The target was a tyrosine-type recombinase/integrase from Pleurocapsales, or possibly one domain of it. Enzymes of this family cut and rejoin DNA. The site comprised a short helix and neighbouring loops, with exposed leucines and prolines among acidic side chains.

Target sequence: MKNRRRGQAAIWDNGTIKKIRAGLKSPCQRLIFEISLFTGERIGAITQLKVSDIYDEHGLVLETITFSASTRKATKHGSASTRQVPIHPDLLLHFERYSPPSHGFLFPSGSSSGHITPKAVDKYWRKILSDYGITGFSTHSSRRWVINSLRKTGISIVTIGELMGMSINTVRHYLDNDPTECARAIATLSV

The binder began as this nanobody: DVQLVESGGGLVQAGGSLGLSCAASGTISSLYTVGWYRQAPGKQREMVATSVSASYIEYADSAKGRFTISRDNAKNTVYLQMNSLKPEDTAVYYCNYARGRYGGGKLEYWGQGTQVTVSS

Predicted starting complex, target first:
Amino acid sequence: MKNRRRGQAAIWDNGTIKKIRAGLKSPCQRLIFEISLFTGERIGAITQLKVSDIYDEHGLVLETITFSASTRKATKHGSASTRQVPIHPDLLLHFERYSPPSHGFLFPSGSSSGHITPKAVDKYWRKILSDYGITGFSTHSSRRWVINSLRKTGISIVTIGELMGMSINTVRHYLDNDPTECARAIATLSV
Amino acid sequence: DVQLVESGGGLVQAGGSLGLSCAASGTISSLYTVGWYRQAPGKQREMVATSVSASYIEYADSAKGRFTISRDNAKNTVYLQMNSLKPEDTAVYYCNYARGRYGGGKLEYWGQGTQVTVSS
Repeated sequence: MKNRRRGQAAIWDNGTIKKIRAGLKSPCQRLIFEISLFTGERIGAITQLKVSDIYDEHGLVLETITFSASTRKATKHGSASTRQVPIHPDLLLHFERYSPPSHGFLFPSGSSSGHITPKAVDKYWRKILSDYGITGFSTHSSRRWVINSLRKTGISIVTIGELMGMSINTVRHYLDNDPTECARAIATLSV
Repeated sequence: DVQLVESGGGLVQAGGSLGLSCAASGTISSLYTVGWYRQAPGKQREMVATSVSASYIEYADSAKGRFTISRDNAKNTVYLQMNSLKPEDTAVYYCNYARGRYGGGKLEYWGQGTQVTVSS
């Protein structure tokens, strides 16, 4: 089953992110990617966003994105919880430039669910990556990227877990191995 | 309601440097794009520099390489460091906080301006 399981995501880097951005063709595709990049949320929750989750009644972008519990995957020990993510200023610009529907789903489609499906998103992501010869990426790759990017800036794994709506054990699953971290950490003790 | 107060303007010789600051009263979100604009006599107000974030900054061609915008969100203060000043930089400088709405509208605040005069 190795190499066919999608539970471990390839690590995004700035070069890969640039390639994906260059391959995205529509405003809808671009915004879905940027939400994934700046929140690390699952594509299933992103594709179910409503206009009212992002914009107020006057069209001003809200300060947080709310991912409702009903769109998020439940944990094995309880129901899914609502996640609120502060909007990054660069993501804010993408929302301000987007032309949303007047109401309803942020990303409507002719599908039976009424919104762009996670399968459709996965399909065009896989196509872009294939065109660049990149394999092993999944819809979880943004989550790994966000967690590791925050960790590299010194944010505690407790805070990362709170931001991501994850247990500390789940956060550890996504962390990259850094063999120099212990050496750097012990060096800070000498004042 | 937010009020913006610019300071640091004055008279400086060509080639000199000047630092502007803009203090915002009250609580204002870090999500506002901050900017410096200037207006010379008889001309329209023009953008000098804007900052969405520390990694997303835009400068006018006339300012690039000479001016640096920065912000301190903890102090609600925006700065413009101006180096290698030229007589053409003479203008009233205004700070701006802005957020867009979809459909093109804005929510924004302007300061009253500070005069910068560069003598030859």

Residues are numbered sequentially along each chain, not by an antibody scheme. All structures and binding effects here were computed, and experiments might show otherwise.

In the starting design, the first baseline, the binder's CDR1 loop met the target's Glu63, Pro89 and Leu92. CDR2 lay against the helix at Asp90 and Leu93, while CDR3 reached the loop from Tyr55 to Glu63.

The first design put alanine in place of CDR3's Gly100, whose backbone hydrogen-bonded to the target's Glu96. Predicted affinity did not move. Alanine kept the bond and added a little packing on Glu96, apparently too little to matter.

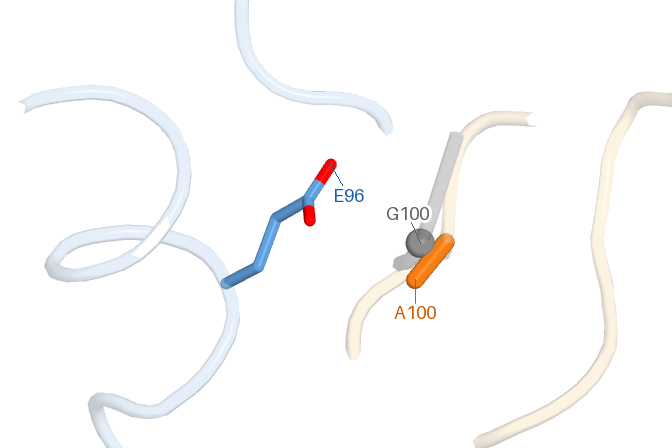
Alanine in place of Gly100 beside the target's Glu96, with the old residue in gray, the new in orange and the target in blue. These views use one predicted model apiece and draw its polar contacts as dashes; the discussion ignores those that don't recur across predictions.

Next came aspartate in place of Ser55, which grazed the target's Asp90, and arginine in place of Tyr102, which rested on the target's Tyr55, Gly59 and Pro100. Following these edits, the binder was expected to hold less tightly. It had no reliable modelled position. Aspartate may have repelled Asp90, or arginine may have suited its largely nonpolar surroundings poorly.

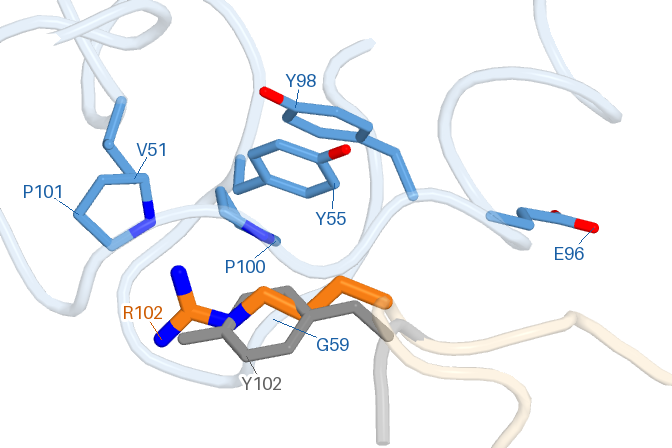
Arginine in place of Tyr102, with target residues including Tyr55, Gly59 and Pro100.

The binder was then given isoleucine in place of Tyr102, which besides its packing shared a backbone hydrogen bond with the target's Gly59. Predicted binding was enhanced, and this became the baseline. Isoleucine kept the same partners and the same bond, so the contacts alone did not explain the gain. A compact, branched side chain may simply have fitted better.

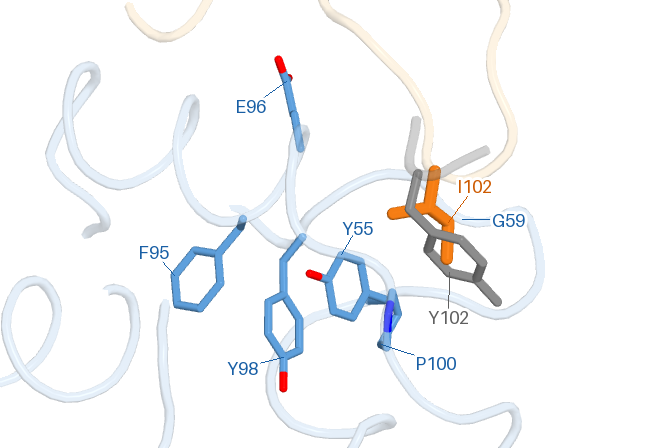
Isoleucine in place of Tyr102, near the target's Tyr55, Gly59 and Pro100.

Another design put histidine in place of both Ser29, now only brushing the target's Glu63, and Gly100, bonded to Glu96. By the model's reckoning, it was about as good a binder as the baseline. His29 packed and hydrogen-bonded on Glu63, His100 kept the backbone bond, and the binder's Ile102 reached Glu96. The new polar contact may only have repaid the cost of displacing water.

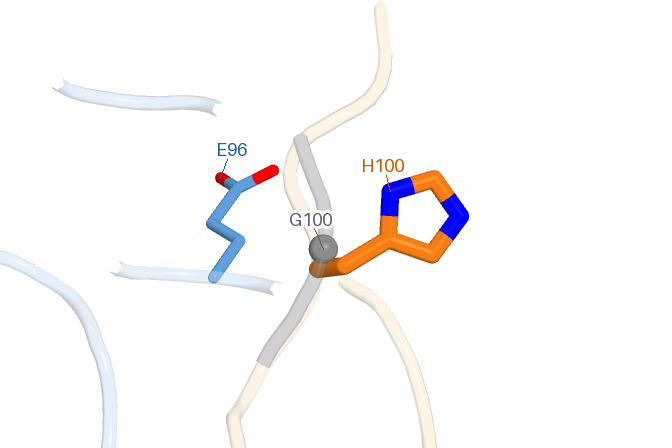
Histidine in place of Gly100, beside the target's Glu96.

Alanine in place of Arg101 was paired with serine in place of Ile102. The arginine had lightly touched the target's His58, Gly59 and Leu60, and the isoleucine had covered Tyr55, Gly59 and Pro100. The result was a large loss of predicted affinity, with no dependable binding position. Losing the nonpolar bulk at 102 was a plausible cause, though the arginine's removal could have contributed.

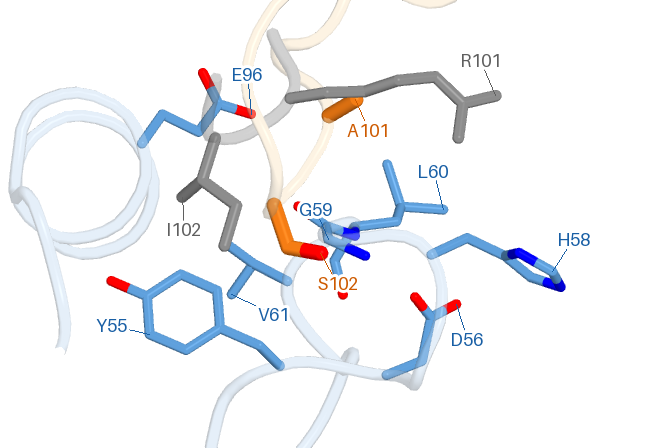
Serine in place of Ile102 and alanine in place of Arg101, laid onto the baseline's pose near the target's Tyr55, Gly59 and Leu60.

The next design used isoleucine in place of Leu31, which sat against the target's Glu63, Pro89 and Leu92, and leucine in place of Ile102, on the patch around Tyr55. These edits reduced computed binding. Leu102 kept its predecessor's contacts and the binder's Ser55 gained a hydrogen bond to Asp90, but Ile31 missed Pro89. Since the swaps only moved a branch point, shape probably mattered at one or both positions.

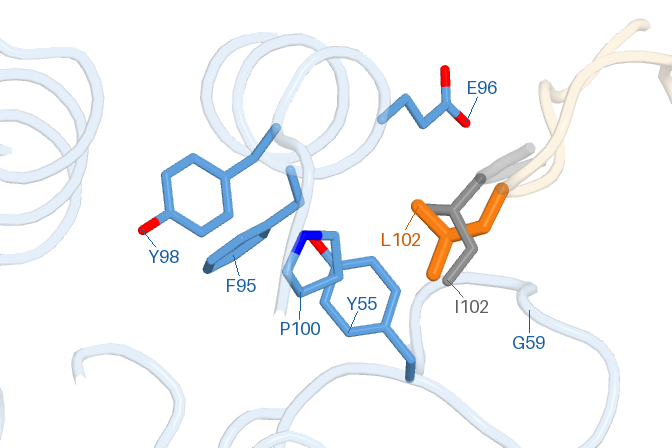
Leucine in place of Ile102, near the target's Tyr55, Gly59 and Pro100.

Methionine then went in place of both Ser53 and Arg99. The serine had hydrogen-bonded to the target's Asp90, while the arginine had lain along Leu60 and bonded to the backbone of Val61. Predicted affinity fell sharply, and the model could not place the binder with confidence. Methionine's side chain cannot donate a hydrogen bond, so two polar anchors were likely lost together.

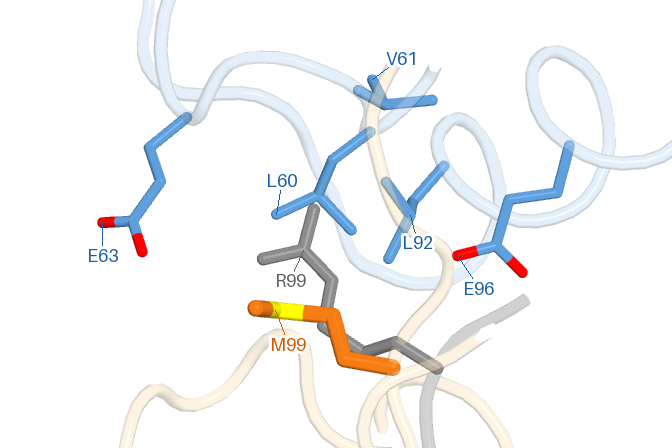
Methionine in place of Arg99, laid onto the baseline's pose near the target's Leu60, Val61 and Glu63.

Tyrosine in place of Arg99 came with lysine in place of Gly100, altering the residues that held the target's Leu60, Val61 and Glu96. This binder was expected to bind far less tightly. No trustworthy arrangement emerged. A rigid ring probably could not copy arginine's reach to the Val61 backbone, although the lysine's share of the damage was unknown.

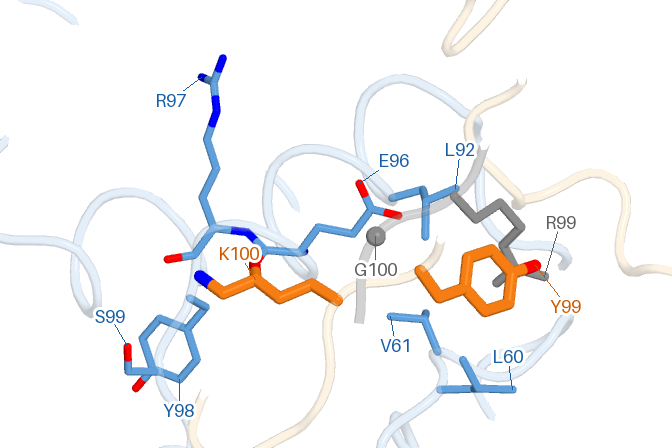
Tyrosine in place of Arg99 and lysine in place of Gly100, near the target's Leu60, Val61 and Glu96.

The binder next received isoleucine in place of Ser30, which skimmed the target's Pro89, and leucine in place of Gly100, with its backbone bond to Glu96. What followed was stronger predicted binding, and both edits entered the baseline. Ile30 settled on Pro89, Leu100 kept the bond, and Ile102 gained contact with Glu96. Covering the proline ring may have helped, as may stiffening CDR3 by removing a glycine, but neither edit was tried alone.

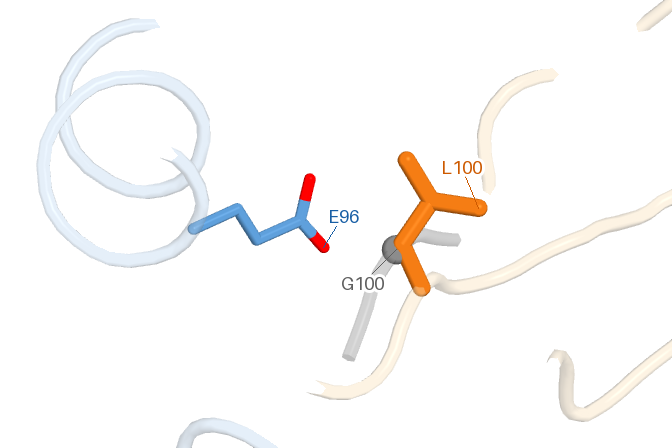
Leucine in place of Gly100, beside the target's Glu96.

One design combined arginine in place of Ile30, then resting on the target's Pro89, with glutamine in place of Glu108, which had no lasting contact. The model rated it about level with the baseline. Arg30 exchanged the proline packing for a hydrogen bond to the backbone of the target's Ile87, seemingly an even trade. Gln108 stayed clear of the target.

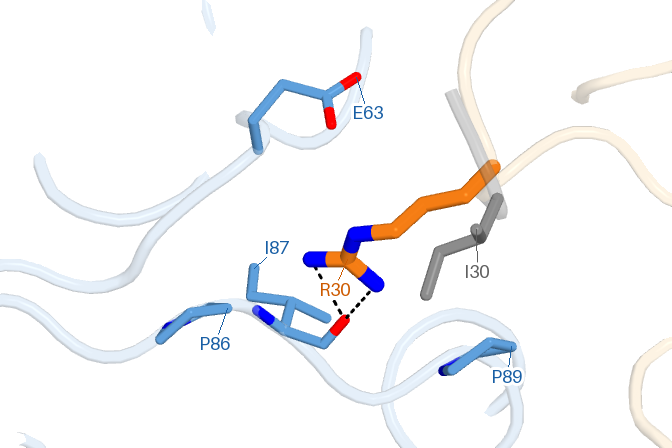
Arginine in place of Ile30, near the target's Glu63, Pro86, Ile87 and Pro89.

Arginine in place of Ile30, again replacing the residue on the target's Pro89, was also tried with aspartate in place of Ala54, which made no steady contact. Predicted affinity was roughly unchanged. Arg30 found the Ile87 backbone once more, Asp54 engaged nothing consistently, and the binder's Ser55 bonded to Asp90. Position 30 thus seemed to accept either kind of interaction.

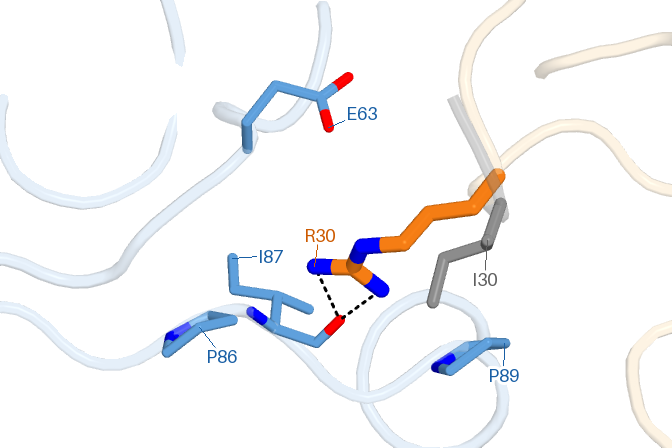
Arginine in place of Ile30 in this pairing, with the target's Glu63, Pro86, Ile87 and Pro89.

A single edit followed: tyrosine in place of Ser55, at the fringe of the target's Asp90. It reduced modelled binding. The tyrosine formed no stable contact, and so little was lost that the contacts hardly explained the decline. Perhaps this turn of CDR2 preferred a small, neutral residue, which would also fit the earlier aspartate result.

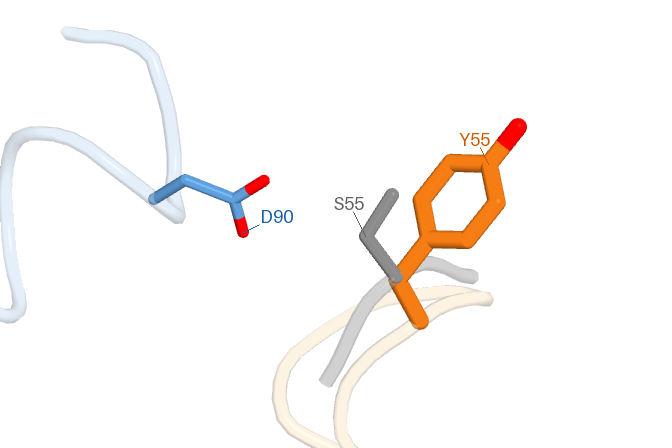
Tyrosine in place of the binder's Ser55, near the target's Asp90.

Isoleucine in place of Thr33 was then joined by glutamine in place of Glu108. Neither old residue touched the target steadily. Predicted affinity moved upward, and the pair was carried into the baseline. Ile33 only grazed the target's Leu92 and Gln108 remained out of contact, but the surrounding interface shifted. The binder's Val52 moved from Pro89 and Leu93 onto Leu92, Ser53 packed on Pro89, Ser55 bonded to Asp90, and Leu100 gave up its bond to Glu96. Ile33 may have reseated the loops, since Gln108 had brought no gain alongside Arg30, though this remained an inference.

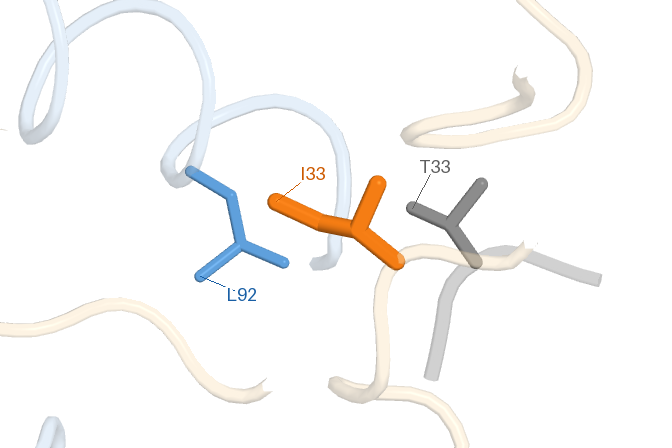
Isoleucine in place of Thr33, near the target's Leu92.

Threonine in place of Ser53, which held the target's Pro89 and Asp90, was paired with leucine in place of Ile102, now touching Val51 as well as Tyr55, Gly59 and Pro100. The binder was expected to hold less tightly. Both new residues kept the old contacts and added to them, and there were gains elsewhere, including a salt bridge from Arg99 to the target's Asp56. However, Arg99 lost its bridge to Glu63, and the binder's Tyr56 let go of Asp90 and His94. Slight changes of shape may have pulled these neighbours from better partners.

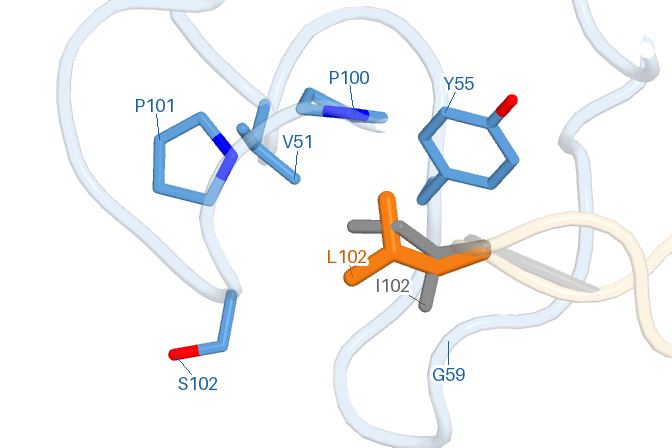
Leucine in place of Ile102, near the target's Val51, Tyr55, Gly59 and Pro100.

Another design put glutamate in place of Leu31, which nestled among the target's Glu63, Ile87, Pro89 and Leu92. Predicted binding was severely impaired, and the model found no convincing placement. The edit probably forced a negative charge into a mostly nonpolar hollow, beside the like charge of Glu63.

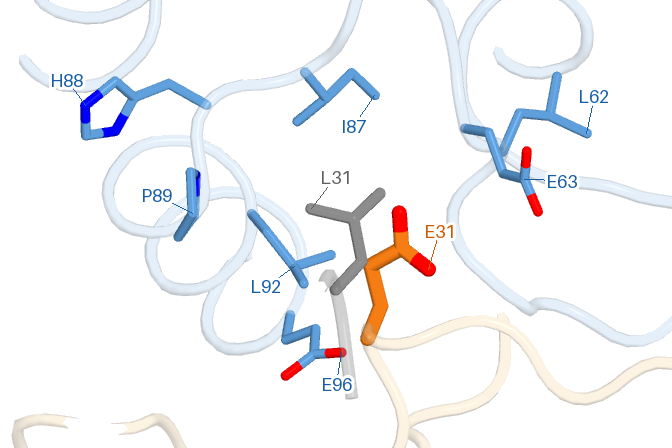
Glutamate in place of Leu31, among target residues including Glu63, Ile87, Pro89 and Leu92.

The best design overall was the baseline carrying Ile30, Ile33, Leu100, Ile102 and Gln108. It was predicted to bind far better than the start, with a confidently modelled interface.

Final sequence: DVQLVESGGGLVQAGGSLGLSCAASGTISILYIVGWYRQAPGKQREMVATSVSASYIEYADSAKGRFTISRDNAKNTVYLQMNSLKPEDTAVYYCNYARLRIGGGKLQYWGQGTQVTVSS

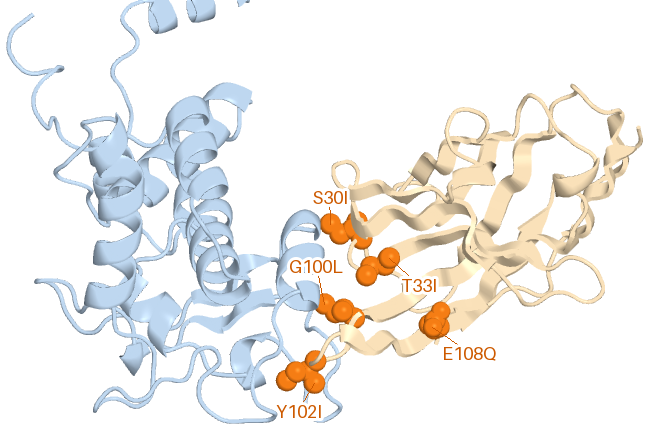
The final complex, with the target in pale blue, the binder in pale orange and side chains that differ from the start as orange spheres.

Against this target, the predictions favored nonpolar side chains of the right shape, flanked by polar anchors. The binder's Leu31 filled the hollow by the target's Ile87, Pro89 and Leu92. Isoleucine at 102 suited the patch of Val51, Tyr55, Gly59 and Pro100, and was the only edit to improve predicted binding unaccompanied. Among the anchors, Arg99 held the target's Val61 backbone and Glu63, while Ser53 and Ser55 bonded to Asp90, with Tyr56 packed alongside on Leu93.

Binder positions 30 and 100 were more forgiving. The former took isoleucine or arginine, and the latter several uncharged residues, with leucine finally lying on the target's Val61, Phe95 and Glu96. The predictions argued against a negative charge at 31 and bulk at 55. With less certainty, because the edits came in pairs, they also disfavored replacing Arg99 or Ser53, or putting leucine, serine or arginine at 102.